Engineer: How does a nanobody hold a helical surface where leucine and alanine lie among glutamates and lysines? It has to cover nonpolar patches while finding partners for the charges around them. The target is a DksA/TraR C4-type zinc finger protein from Candidatus Vogelbacteria.

Target sequence: MDTVKYQAKLEEEKVRLTEELEAIAEHRPEVPGDWQAKPESSDLSTRDDVAEKFEELEERRATEHTLENRLKEVTNALAKIKAGTFGLCEVGNEPIEEDRLAANPAARTCKAHLEDLNGNR

Starting nanobody: QVQLVESGGGLVQPRGSLRLSCAASGFTSRIFVMSWYRQAPGKEREMVSTIQVDSGYANYSDSVKGRFTISRDNAKNTVYLHMNSLKPEDTAVYYCNADAILGDPWGQGTQVTVSS

Predicted starting complex, target first:
């Protein structure tokens, strides 16, 4: 399999994901151990203002986890290129469908094994 | 800031066995892949084996398939390379490498020498 185009896409995505994660980390100030830290607006706090800030924090955490999981998948795929196993299903070692790889170069399994990825010993 | 320390190298006779260890320390929660590479004198560093930390999915170069086994102990943040049926051609400095969210650190290496 010619991996050059997939490697280029994966490396470009790795750079973008890393930049996005760094931007999130730079805008997460350390707060006291109190989960009810005040919003950046003045000393005025209400239950509605606190609820809005908790919702915003939950969205940032969800975004961070999504980006980290994607970065993990991209990193795993680049390691498979180095090992000469790119494009093989991690469950059954059969080829991953080419249309699946074209849509997602970081695919770890074929379509038949989408839910079967487990830890290897 | 992840630090990797290899150990377990040494002098061994042909067809002998060794177990290499790579202990990761520091901020280790974001390591995705651990790898072993080797470099013989006058040659380029080559991949030997890789393991995905989350799944344990492992890969091997053709030159070591069937003879070497990579494994991990996530509780100890340690990866092992079990080397069996060693040949003089396996003589090299073996390096551990991590693919982490905050860089791709290398260990300093451990020498494996298989007598001829």

Analyst: All structures and effects here come from computation, not experiment. Numbering is sequential along each chain, with no antibody scheme. Each variant mutates the nanobody and is compared with the template, the best design so far.

Engineer: What does S55G do to predicted affinity?

Analyst: It reduces it sharply. S55, in CDR2, hydrogen-bonds to the target's R108, and with glycine the nanobody has no reliable placement. Glycine removes the hydroxyl and frees the backbone, so either a lost polar contact or a looser loop could be responsible.

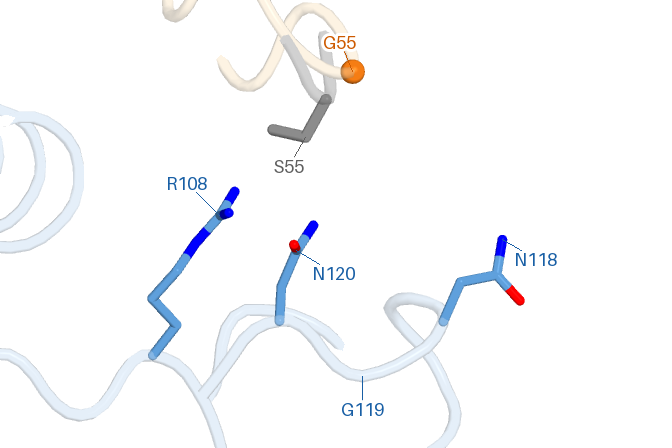
S55G near target R108, N118, G119 and N120, with the old side chain gray, the new one orange and target residues blue. The close-ups each come from a single predicted structure, whose polar contacts are dashed; a bond that most other predictions lack is treated as absent in the text.

Engineer: What is the expected effect of R30S, F32G, S55M and G56R together?

Analyst: They are expected to diminish binding greatly. In CDR1, R30 forms a salt bridge with the target's E68, while F32 rests on its L71, K72 and T75. The variant strips away both side chains, removes the S55 hydroxyl and adds bulk at G56, which has no stable contact. No dependable complex emerges, and the blame cannot be divided.

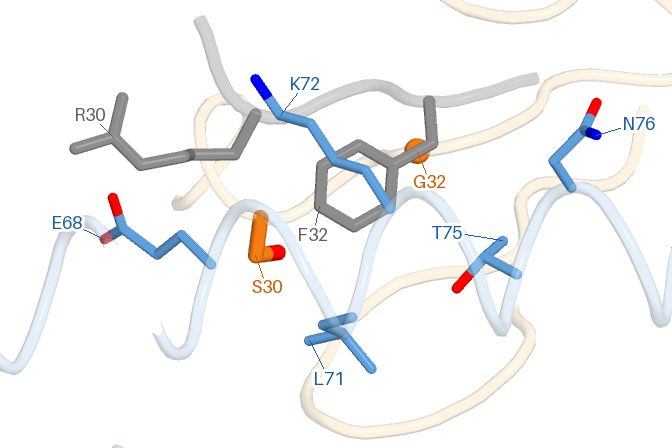
F32G and R30S beside target E68, L71, K72 and T75.

Engineer: State how D54E with Y57E alters the interaction.

Analyst: The predicted interaction is much diminished, and the docking becomes uncertain. In CDR2, D54 bridges the target's K72 and R108, and Y57 lies against its K80 and E90. Glutamate at 54 keeps the charge but may overreach, while at 57 it trades a ring for an acid that E90 could repel.

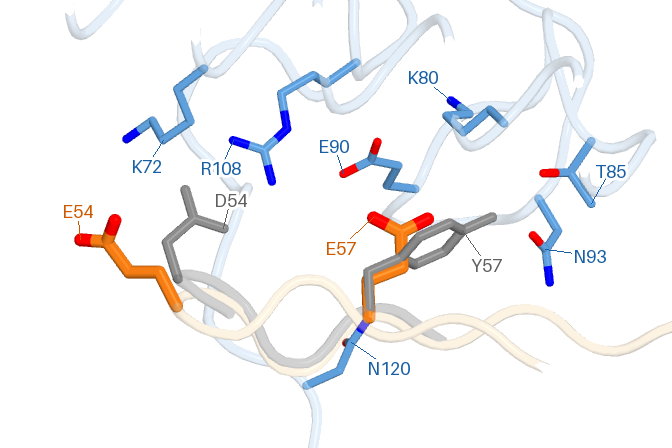
D54E and Y57E laid onto the template's pose, near target K72, K80, E90 and R108.

Engineer: True or false: relative to the template, L102F would favor binding.

Analyst: True, as predicted. L102, in CDR3, has no lasting contact, whereas phenylalanine settles against the target's helical L21, E22 and A25. The broader ring probably reaches nonpolar surface that leucine misses, including the carbon stem of the glutamate. This variant becomes the template.

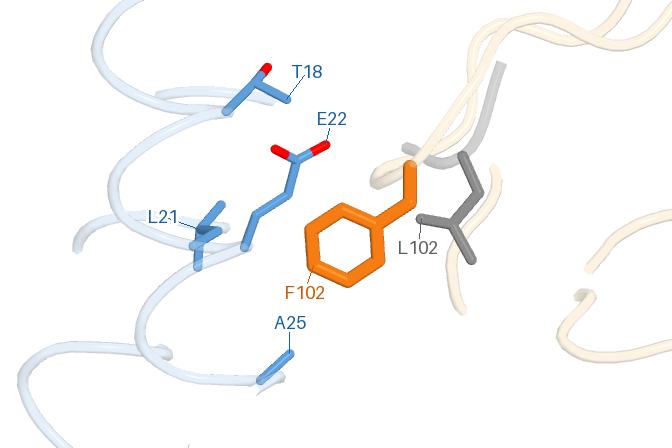
L102F beside target L21, E22 and A25.

Engineer: Does S29D with S55N weaken the interaction?

Analyst: No, the modelled interaction tightens. Position 55 exchanges its hydrogen bond to the target's R108 for one to E90, whose carboxylate suits an amide donor, so the original bond is not indispensable. CDR1 position 29 makes no regular contact before or after, though neighboring R30 now also leans on the target's E68. Neither mutation is isolated, and both enter the template.

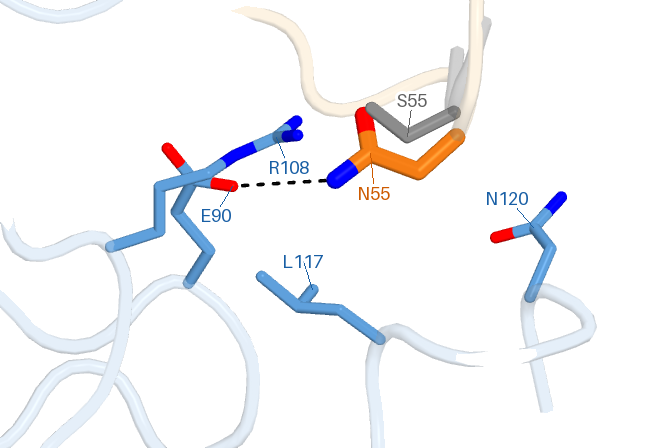
S55N near target E90 and R108.

Engineer: What do D54S and Y57R do to predicted affinity?

Analyst: They reduce it severely, leaving no trustworthy binding arrangement. Serine cannot replace the salt bridges from D54 to the target's K72 and R108. Y57 touches the target's K80 and E90 and by now hydrogen-bonds to its N93. Arginine might pair with E90, but it sacrifices the ring and brings positive charge near K80. Either change could be costly.

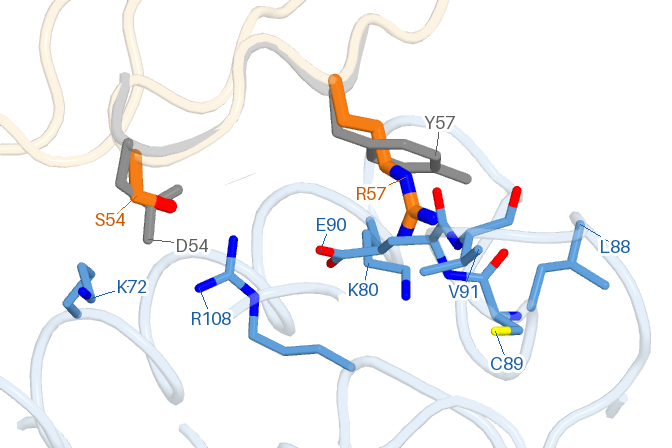
Y57R and D54S laid onto the template's pose, near target K72, K80, E90 and R108.

Engineer: What is the expected effect of D104Y?

Analyst: It is expected to have essentially none. D104, in CDR3, gives up a salt bridge with the target's K14, and tyrosine hydrogen-bonds to the target's K82 instead. The nanobody's D99 takes over the pairing with K14, so the exchanges may simply balance. The template keeps aspartate.

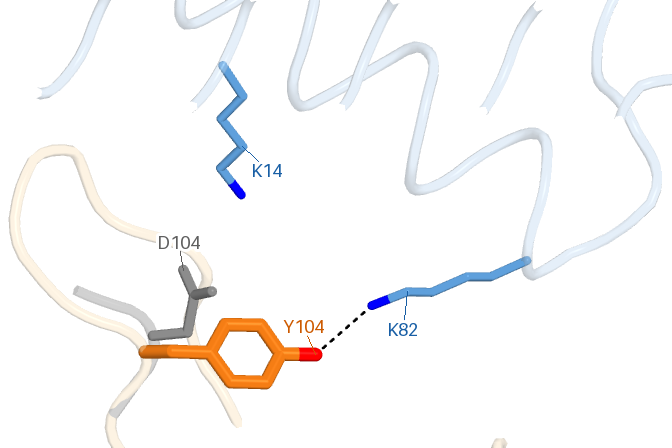
D104Y with target K14 and K82.

Engineer: State how F32Y with D99L alters the interaction.

Analyst: The modelled interaction is heavily diminished, with no settled orientation. Tyrosine adds a hydroxyl to the ring covering the target's L71, K72 and T75. D99, in CDR3, also touches T75, and leucine removes its charge near the target's lysines. This pair alone cannot show which change matters.

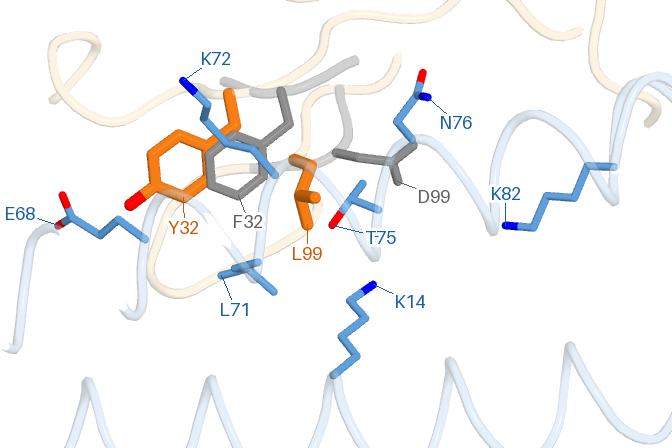
F32Y and D99L near target K14, L71, K72, T75 and K82.

Engineer: True or false: F32S with N55D would favor binding.

Analyst: False; it is predicted to disfavor binding strongly, and the complex is poorly defined. Serine is too small to cover the target's L71, K72 and T75 as F32 does. Aspartate at 55 replaces the donor to the target's E90 with a like charge. Lost packing and repulsion are both plausible causes.

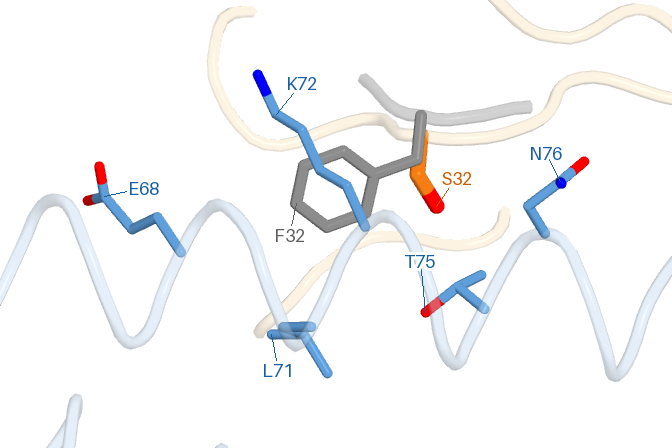
F32S beside target L71, K72 and T75.

Engineer: Does V33N weaken the interaction?

Analyst: No, the predicted interaction is essentially unaffected. V33, in CDR1, nestles against the target's N76 and A79, while asparagine hydrogen-bonds to N76. Elsewhere, framework M47 gains contact with the target's K82, and the nanobody's N59 loses contact with A83. A polar bond seems to offset the lost packing, and valine stays for now.

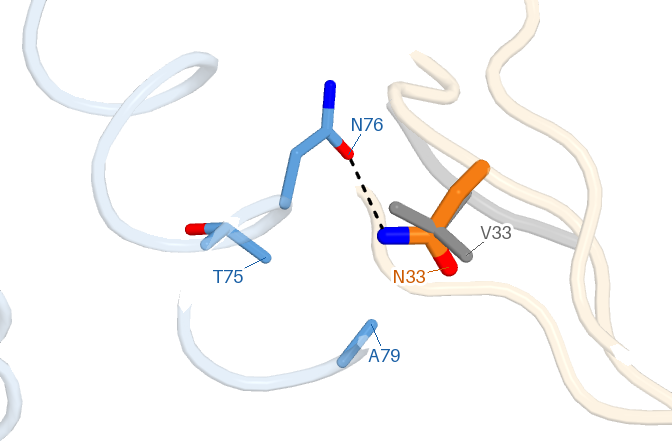
V33N beside target N76 and A79.

Engineer: What do R30I, N59R, I101T and F102G do to predicted affinity?

Analyst: They reduce it drastically, and no convincing fit remains. R30I removes the salt bridge to the target's E68. In CDR2, N59R puts a long cation where asparagine touches the target's A83 and hydrogen-bonds to T85. In CDR3, I101 covers the target's L21 and E68, and F102 its L21 and E22, so shrinking both probably exposes that leucine. No single culprit stands out.

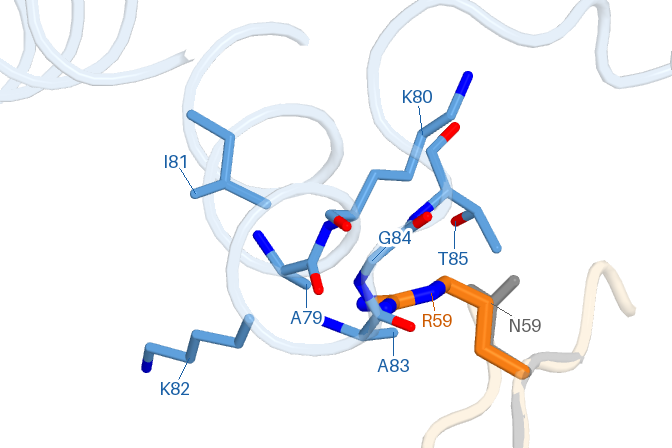
N59R laid onto the template's pose, near target K80, A83 and T85.

Engineer: What is the expected effect of D104S?

Analyst: Binding is expected to stay about the same. The salt bridge to the target's K14 disappears, and serine finds no regular partner. Since tyrosine is also tolerated, that bridge probably contributes little, as is common for ion pairs exposed to water. The template is unchanged.

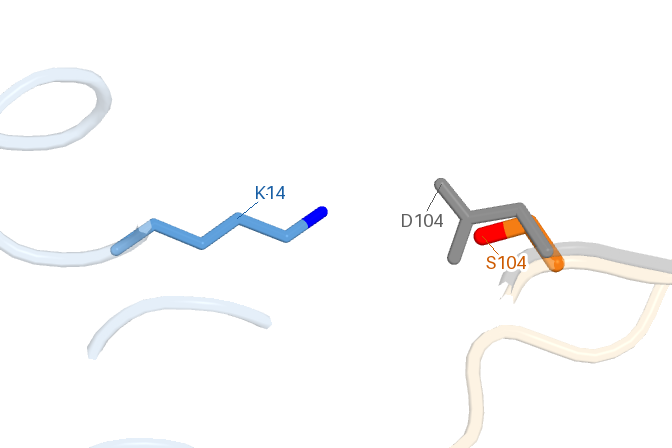
D104S near target K14.

Engineer: State how F32L, D54N, N55R and F102G alter the interaction.

Analyst: The computed interaction is greatly diminished, with no clear binding mode. The rings lying on the target's L71 and L21 both go. Asparagine at 54 keeps roughly the shape of aspartate but lacks the charge for the target's K72 and R108. Arginine at 55, replacing the donor to E90, could also repel R108. These possible costs cannot be separated.

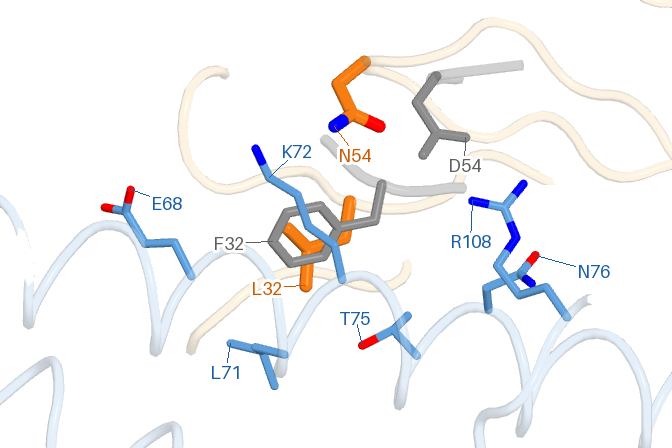
F32L and D54N near target L71, K72, T75 and R108.

Engineer: True or false: V33N, Q52L, N59L and D104S together would favor binding.

Analyst: True, according to the prediction. In CDR2, L52 keeps the glutamine's contact with the target's N76 but gives up hydrogen bonds to E90 and R108. L59 leaves the target's T85 and lies across its A79, K80 and A83, where methyl groups and a lysine stem suit a nonpolar partner. N33 bonds to N76, and S104 releases K14. Meanwhile Y57 shifts its packing from the target's K80 to N93, and R30 keeps only its salt bridge.

V33N and D104S are each neutral alone, so the leucines probably supply the gain, though neither is tested separately. All four mutations enter the template.

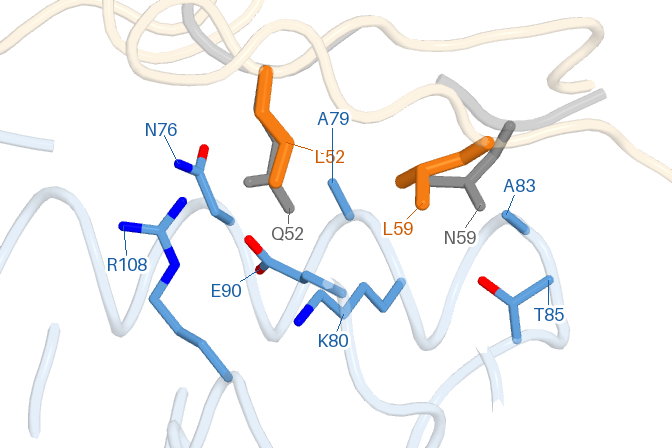
N59L and Q52L near target N76, A79, K80, A83, E90 and R108.

Engineer: Does F32Y by itself weaken the interaction?

Analyst: No, the modelled interaction is about the same. Tyrosine covers the target's L71, K72 and T75 just as phenylalanine does, and R30 again rests against E68. This casts suspicion on D99L in the earlier pair, although the template has changed since then. Phenylalanine stays.

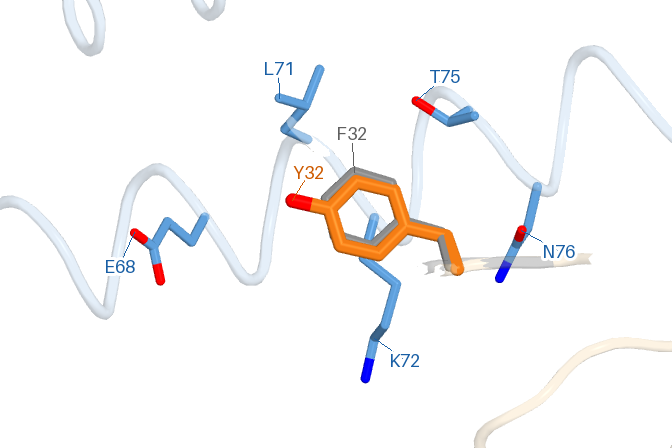
F32Y beside target E68, L71, K72 and T75.

Engineer: What do F32Y, N55M, I101T and F102L do to predicted affinity?

Analyst: They reduce it substantially, and the nanobody's position becomes unreliable. F32Y is tolerated alone, which points toward the others. Methionine cannot reproduce the N55 hydrogen bond to the target's E90, threonine offers its L21 less nonpolar surface, and F102L undoes an earlier gain.

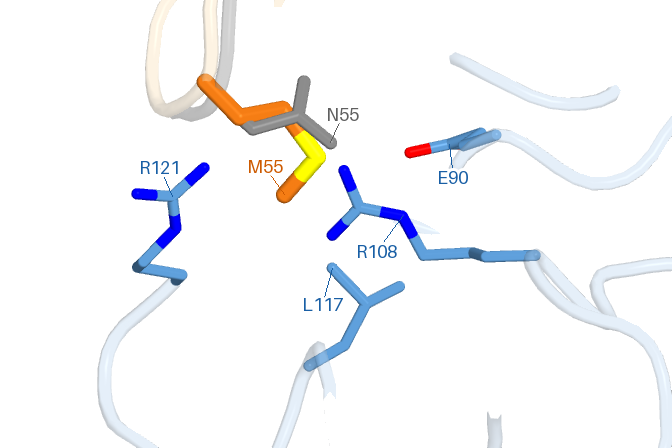
N55M laid onto the template's pose, near target E90, R108 and L117.

Engineer: What is the expected effect of D54Q, N55K, Y57H and L59W?

Analyst: They are expected to diminish binding markedly, with no well-defined complex. Glutamine removes the charge facing the target's K72 and R108, and lysine replaces the amide bonded to E90, adding a cation near R108. Histidine may not reach the target's N93 as tyrosine does, and tryptophan may crowd A79, K80 and A83. Any of these CDR2 changes could contribute.

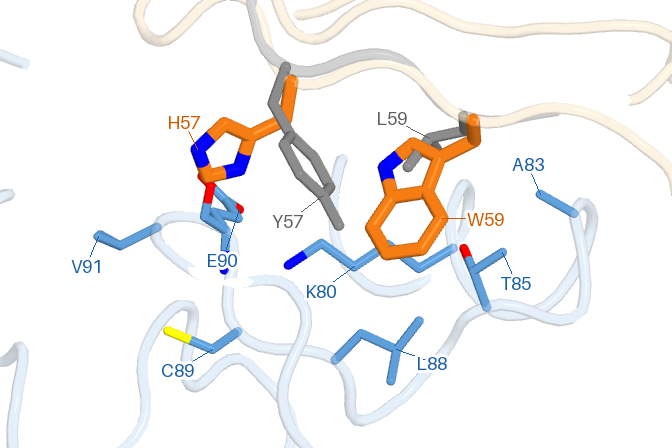
Y57H and L59W laid onto the template's pose, near target K80, A83, T85 and E90.

Engineer: Which design is best overall?

Analyst: The template carrying S29D, V33N, Q52L, S55N, N59L, L102F and D104S. It is predicted to bind far better than the start, with a confidently modelled interface.

Final sequence: QVQLVESGGGLVQPRGSLRLSCAASGFTDRIFNMSWYRQAPGKEREMVSTILVDNGYALYSDSVKGRFTISRDNAKNTVYLHMNSLKPEDTAVYYCNADAIFGSPWGQGTQVTVSS

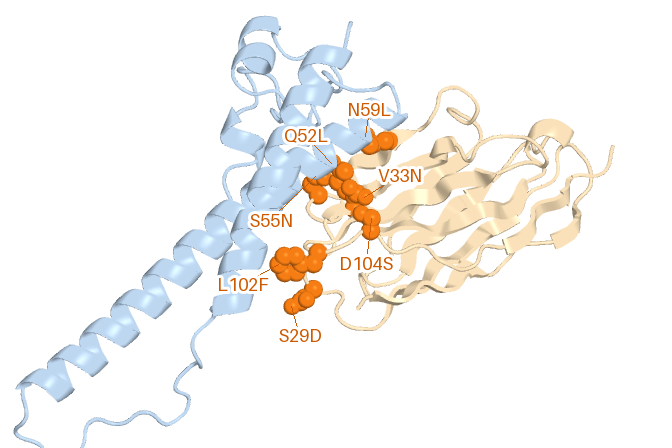
The final complex, with the target pale blue, the nanobody pale orange and side chains differing from the start as orange spheres.

Engineer: What does this target want from a binder?

Analyst: The predictions favor nonpolar cover on its helices: phenylalanine at 102 beside I101 over the target's L21, phenylalanine or tyrosine at 32 over L71, K72 and T75, and leucines at 52 and 59 along the stretch from N76 to A83. The ring at 102 has the clearest individual support.

Around that cover, they favor matched polar groups: R30 for the target's E68, D54 for K72 and R108, N55 for E90, and Y57 for E90 and N93, with D99 retained against T75. Position 33 accepts valine or asparagine, and 104 accepts aspartate, tyrosine or serine.

They disfavor glycine at 55, and combinations that remove the rings, alter D54 or put acids beside the target's E90. Those latter warnings rest on grouped mutations, so they are less certain for any one position.